# Side-chain replacements in a minibinder against glutathione S-transferase U17

The target was the GST C-terminal domain of glutathione S-transferase U17 from *Arabidopsis thaliana*.

Target sequence: DPYDRAMARFWAAYIDEKWFVALRGFLKAGGEEEKKAVIAQLEEGNAFLEKAFIDCSKGKPFFNGDNIGYLDIALGCFLAWLRVTELAVSYKILDEAKTPSLSKWAENFCNDPAVKPVMPETAKLAEFAKKIF

Starting binder sequence: GKEEKKEAKKMYKMVMKKKREVLKRVENFRERGGGDDVEKARESIEEIEIYNFFIFSLNKIVFN

Here is the predicted structure of the unmutated complex.
């Protein structure tokens, strides 16, 4: 479906160009005020992605429906980095209270047989992040 | 310095392009409904995770 493909491409571009920029900005942020702005940007983006997930998934576990697809991979591969960020700031960016469907999706993605063996462990990735920041 | 930042920007752009090429390869998984796509999904995820390591490694140099 051309419409579904166009929407998936739109959200993938949003993730790379807006959502990731916020995450990147946090990793280089120097002060508390800058961190607050980045967190706010990520929370706004998560709210957009929550609505997108509900619309795209149509009640199924993934953006693609019953199985992992394009948009699931585009967002899901950032989840370990997001968790490292949450540890660094001691703040829950992907919050079940604010985005319950996206939070459940993240759990489903990380536990999927295609993902689990290759998803970076949060503690190991956090250790790596210390070397580059 | 300035020279290192320029080289890092070139590498960053190349890695972003390669990541988008991997995502394009998985675009059609939806048409199949995809049980036989599990191995293809795993391979794509593994490759993108490698590119994300490079992207985050270059982040400080490029966007400092």
């Amino acid at each position: 479906d051309p419409y579904d493909r166009a929407m998936a491409r739109f959200w993938a571009a949003y993730i790379d160009e807006k959502w990731f920029v916020a995450l990147r900005g946090f990793l280089k942020a120097g002060g508390e005020e800058e961190k607050k702005a980045v967190i706010a940007q990520l929370e706004e983006g998560n709210a957009f992605l929550e609505k997108a997930f509900i619309d795209c998934s149509k009640g199924k576990p993934f953006f693609n429906g019953d199985n992992i697809g394009y948009l699931d991979i585009a967002l899901g591969c950032f989840l370990a980095w997001l968790r490292v960020t949450e540890l660094a700031v001691s703040y829950k960016i992907l919050d079940e209270a604010k985005t319950p469907s996206l939070s459940k999706w993240a759990e489903n993605f990380c536990n999927d047989p295609a993902v689990k063996p290759v998803m970076p462990e949060t503690a190991k990735l956090a250790e790596f992040a210390k070397k580059i920041f | 310095g300035k020279e290192e930042k320029k080289e890092a920007k070139k590498m960053y752009k190349m890695v972003m392009k390669k990541k988008r090429e991997v995502l394009k390869r998985v675009e059609n998984f939806r048409e199949r409904g995809g049980g036989d796509d599990v191995e293809k999904a795993r391979e794509s995820i593994e490759e993108i995770e490698i590119y994300n390591f490079f992207i985050f490694s270059l982040n400080k140099i490029v966007f400092n």

All structures, and the effect of every replacement, were predicted by computation rather than measured.

## 1. R42W

R42W, in the binder's second helix, was predicted to weaken binding greatly, and the starting design remained the parent. Arg42 had rested against target Ala114, whereas the variant could not be placed reliably on the target. A rigid indole may be harder to accommodate here than a flexible arginine.

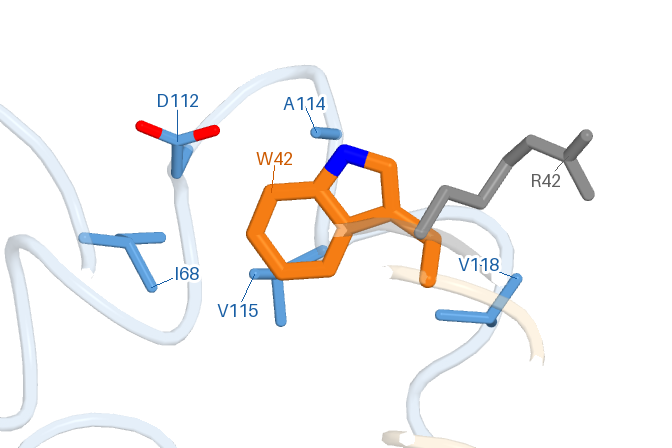
R42W, with the old side chain in gray, the new one in orange, and target residues including Ala114, Val115 and Val118 in blue. Only one of the repeated predictions is pictured each time, with dashes for its possible hydrogen bonds; the text goes by what most predictions agree on, which may be fewer bonds.

## 2. R30F

In the first helix, R30F was predicted to strengthen binding, and this variant became the parent. Arg30 had only grazed target Asn64, but Phe30 lay against target Ile68, Gly69, Tyr70 and Ile73. This largely nonpolar patch, where a loop meets a helix, probably suited an aromatic ring better than a charged group. Binder Glu31 also gained a salt bridge to target Arg9, while binder Lys19 lost its bridge to target Asp16 and binder Leu23 lost contact with target Tyr70 and Ile73.

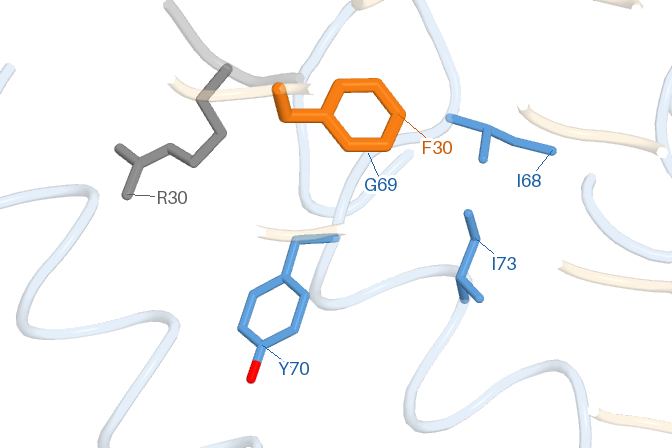
R30F beside target Ile68, Gly69, Tyr70 and Ile73, with the old binder superimposed on the new pose.

## 3. F30V/E46H

The pair F30V/E46H was computed to be unfavorable and was not kept. Val30 merely brushed target Asn64 and Gly69, while His46, in the second helix, met target Val118 as the glutamate had. Salt bridges to target Arg9 and Asp16 also disappeared. Losing the ring's packing is a plausible cause, although the two replacements were not separated.

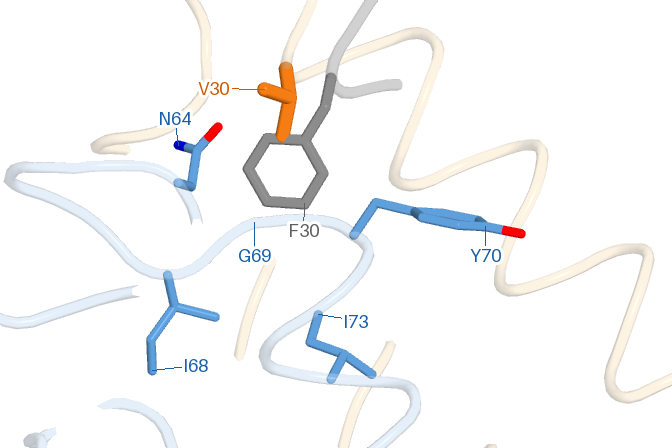
F30V near target Asn64, Ile68, Gly69, Tyr70 and Ile73.

## 4. L23F/F63Y

Together, L23F/F63Y were predicted to weaken binding sharply, so the parent stood. Leu23 in the first helix had touched target Ala74. Phe63, at the end of the second, had leaned on target Arg24 and Lys28, with a backbone hydrogen bond to the latter. The variant had no dependable pose. Either the extra bulk at position 23 or the new hydroxyl at 63 could have been responsible.

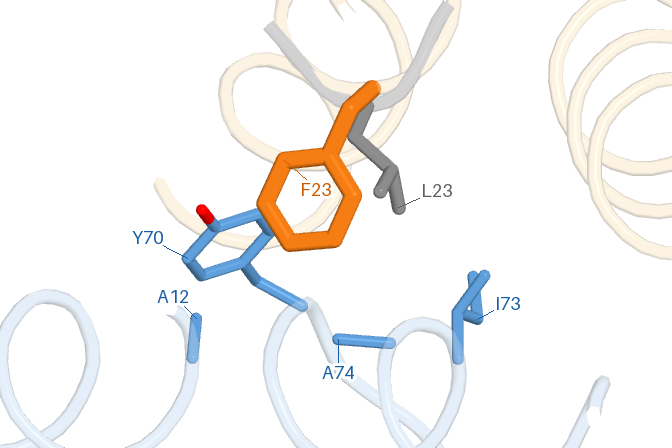
L23F among target Ala12, Tyr70, Ile73 and Ala74, with the variant superimposed on the parent's pose.

## 5. V26F

The first-helix replacement V26F was computed to be strongly unfavorable and was discarded. Val26 had sat against target Tyr70, and with phenylalanine the complex could not be modelled with confidence. The space beside this target helix may admit only a compact side chain.

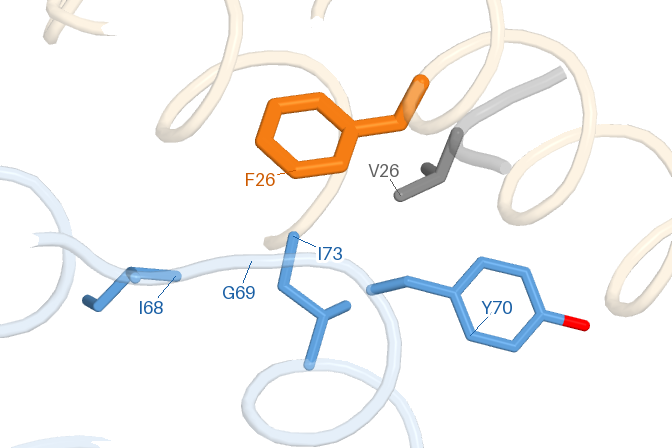
V26F facing target Ile68, Gly69, Tyr70 and Ile73.

## 6. E27M

One position further along, E27M was predicted to weaken binding, and the glutamate stayed. Met27 preserved the packing against target Arg9 and Tyr70 but, being uncharged, could not keep the salt bridge to Arg9. That pairing probably mattered, although binder Phe56 also lost contact with target Leu23. A restored bridge between binder Lys19 and target Asp16 did not appear to compensate.

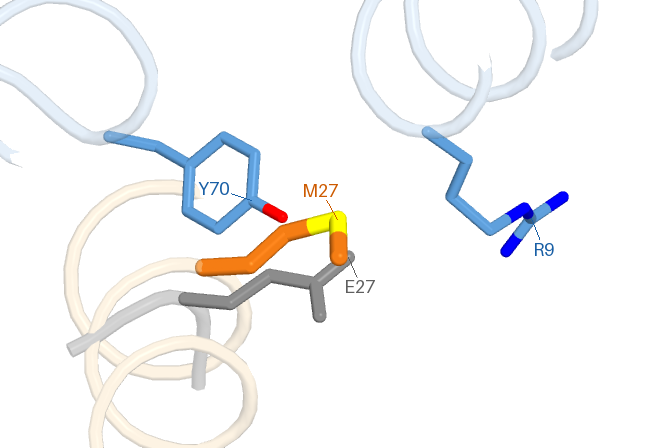
E27M next to target Arg9 and Tyr70.

## 7. D36K/E49R

The double charge reversal D36K/E49R was computed to be highly unfavorable, leaving the parent unchanged. Asp36, in the binder's connecting loop, had made no consistent target contact, while Glu49 in the second helix had lain against target Cys77 and Pro120. No trustworthy arrangement emerged for the variant. Arg49 may have crowded its site, but an effect of the loop replacement could not be excluded.

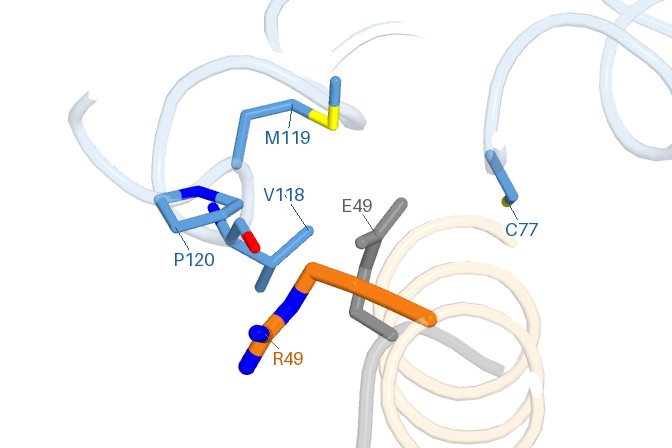
E49R near target Cys77, Val118, Met119 and Pro120.

## 8. L23G

Binding was predicted to weaken greatly with L23G, which was rejected. The parent's Leu23 had packed against target Ala74, and the variant's position on the target was uncertain. Glycine removes the side chain and tends to destabilize helices, so both the contact and the first helix itself may have suffered.

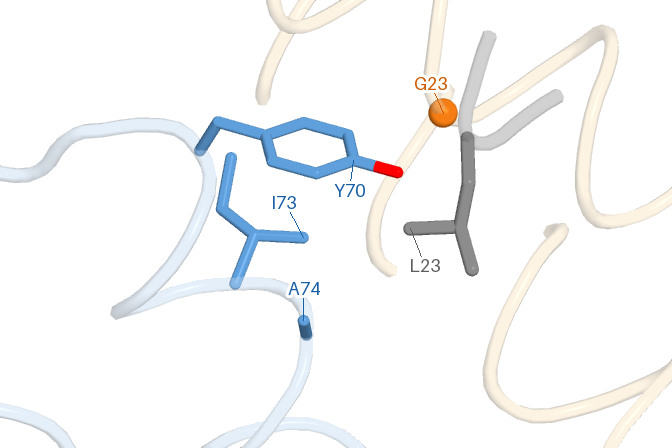
L23G opposite target Tyr70, Ile73 and Ala74.

## 9. F63M

F63M was computed to be very unfavorable and was not carried forward. Phe63 had covered target Arg24 and Lys28, whereas the methionine variant gave no convincing complex. A flat phenyl ring may lie along the aliphatic stems of these basic residues better than a flexible chain does.

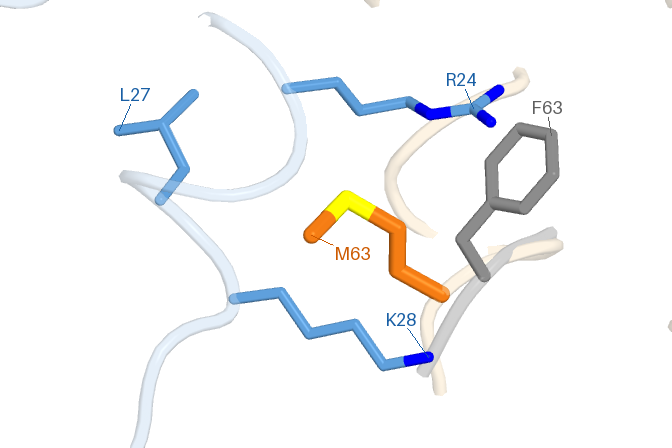
F63M beside target Arg24, Leu27 and Lys28.

## 10. N59I

N59I, late in the second helix, was predicted to strengthen binding greatly and gave the new parent. Asn59 had contacted target Arg24; Ile59 kept that contact and also reached target Leu27. Exchanging a polar amide for a branched hydrocarbon probably extended the nonpolar surface beside binder Phe56. The gain came despite the loss of the backbone hydrogen bond between binder Phe63 and target Lys28.

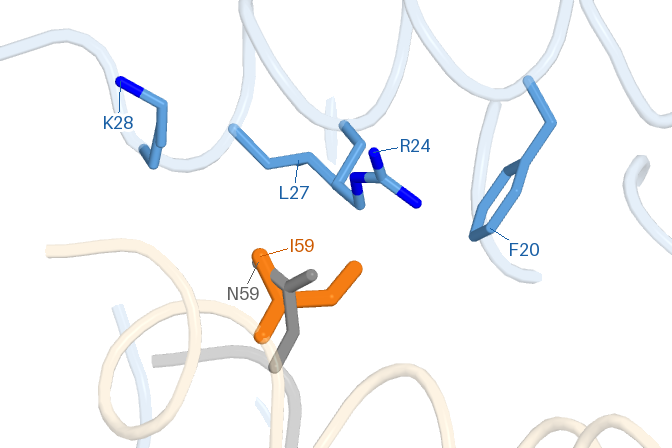
N59I among target Phe20, Arg24, Leu27 and Lys28.

## 11. F30Y/I45L

Predicted binding was essentially unchanged by F30Y/I45L, and the parent was retained. Tyr30 formed a hydrogen bond to the backbone of target Ile68 and stayed against Gly69 and Tyr70, but no longer met Ile73. In the second helix, Leu45 exchanged target Ile73 for Phe109 while keeping Cys77, Val115 and Val118. Both conservative replacements may have been tolerated, or their effects may have cancelled.

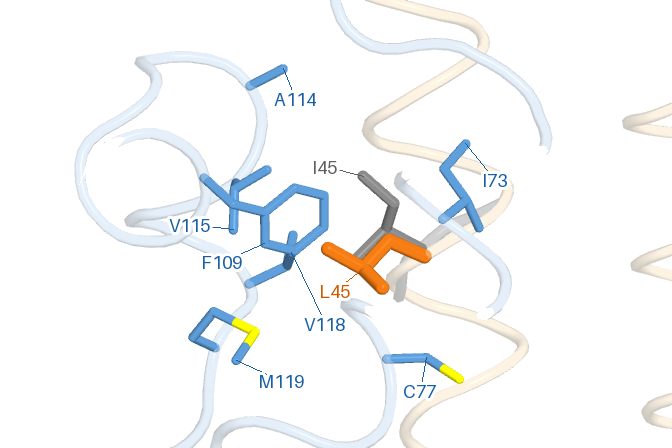
I45L surrounded by target residues including Ile73, Cys77, Phe109, Val115 and Val118.

## 12. K19R

K19R, in the first helix, was computed to be neutral, so the parent stood. Lys19 had scarcely reached target Phe78, whereas Arg19 packed against it and formed a salt bridge with target Asp16. Binder Arg20 lost its own bridge to Asp16, suggesting that one ion pair had simply replaced another.

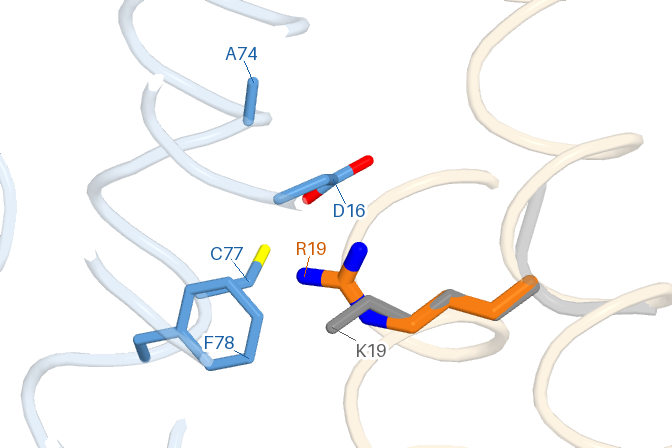
K19R near target Asp16, Ala74, Cys77 and Phe78.

## 13. K19R/S44L

The combination K19R/S44L was computed to be favorable, and both replacements entered the parent. Arg19 again engaged target Asp16 and Phe78, while position 44 in the second helix had no persistent target contact as either serine or leucine. Nearby, binder Arg42, Ile45 and Asn52 gained contacts with target Pro117, Ala114 and Phe78, respectively, and Ile45 lost target Cys77.

Because K19R alone had been neutral, the comparison pointed to Leu44, by itself or together with Arg19. Direct contacts did not explain its contribution, but leucine favors helices more than serine does and may have steadied the binder.

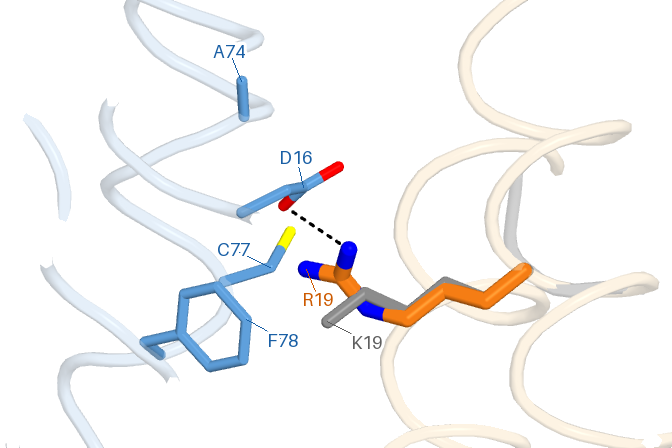
K19R in the K19R/S44L variant, with target Asp16, Ala74, Cys77 and Phe78.

## 14. E46D/E49L

E46D/E49L made little difference to predicted binding and was not adopted. Asp46 still touched target Val118. Leu49 kept the glutamate's contacts with target Cys77 and Pro120 and added Val118 and Met119, while binder Ile45 lost Val118. Packing on this target loop may thus have been redistributed without improving, and a negative charge at position 49 seemed dispensable.

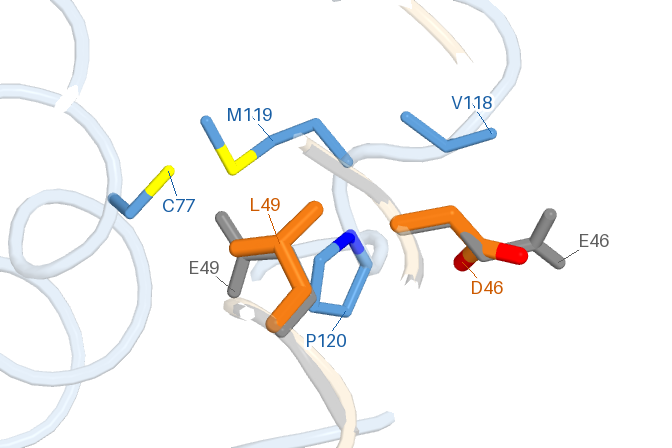
E46D/E49L alongside target Cys77, Val118, Met119 and Pro120.

## 15. F63V

With F63V, binding was predicted to weaken, and the parent kept its phenylalanine. Val63 still touched target Arg24 and Lys28, but binder Phe53 lost contact with target Leu125. The smaller side chain presumably covered less surface, which, like the methionine result, suggested a preference for a phenyl ring here.

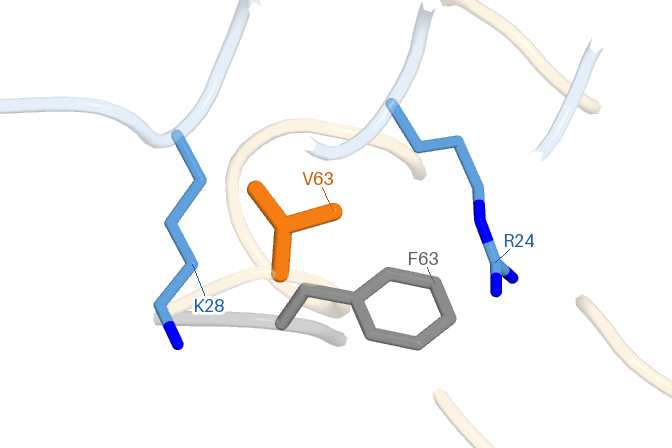
F63V against target Arg24 and Lys28.

## 16. N52M

N52M, midway along the second helix, was computed to be neither favorable nor unfavorable and was set aside. Asn52 had made a hydrogen bond to the backbone of target Cys77 and touched Phe78; Met52 gave up the bond and packed against both residues. Nonpolar contact may have offset the lost bond, as may a new one from binder Arg19 to the backbone of target Ala74.

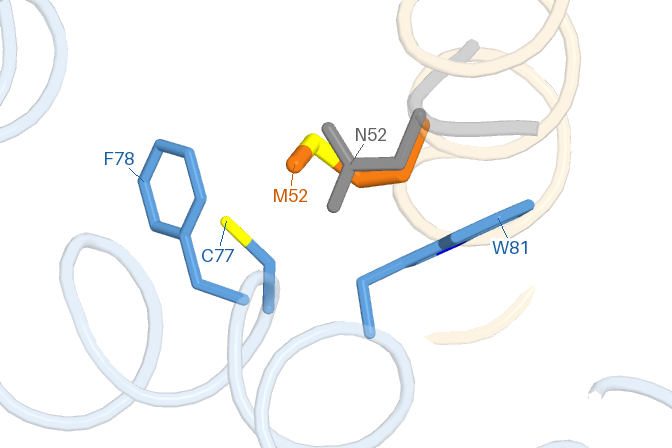
N52M near target Cys77, Phe78 and Trp81.

## The resulting design and the target's preferences

The best design was that of round 13, carrying K19R/R30F/S44L/N59I. Its interface was modelled with confidence, and it was predicted to bind much more strongly than the starting design.

Final binder sequence: GKEEKKEAKKMYKMVMKKRREVLKRVENFFERGGGDDVEKARELIEEIEIYNFFIFSLIKIVFN

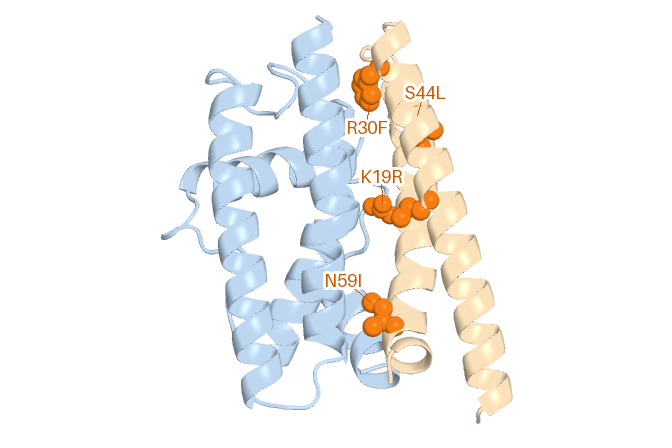
The whole final complex, with the target in pale blue, the binder in pale orange and side chains that differ from the start as orange spheres.

The predictions favored nonpolar side chains on two target patches: an aromatic ring at binder position 30 against Ile68, Gly69, Tyr70 and Ile73, and isoleucine at 59 against Arg24 and Leu27. Binder Ile45, Phe53 and Phe56 supplied further hydrophobic packing, though the last two were never varied. Phenylalanine was preferred to methionine or valine at 63, and glutamate to methionine at 27, opposite target Arg9. Binder Arg19, paired with target Asp16, was favorable only when accompanied by Leu44, which lay off the interface.

The predictions argued against large aromatic residues at binder positions 26 and 42, glycine at 23, and the pairs F30V/E46H, L23F/F63Y and D36K/E49R. Positions 45, 46, 49 and 52 accepted some alternatives without computed benefit, so an added contact did not in itself make a better design.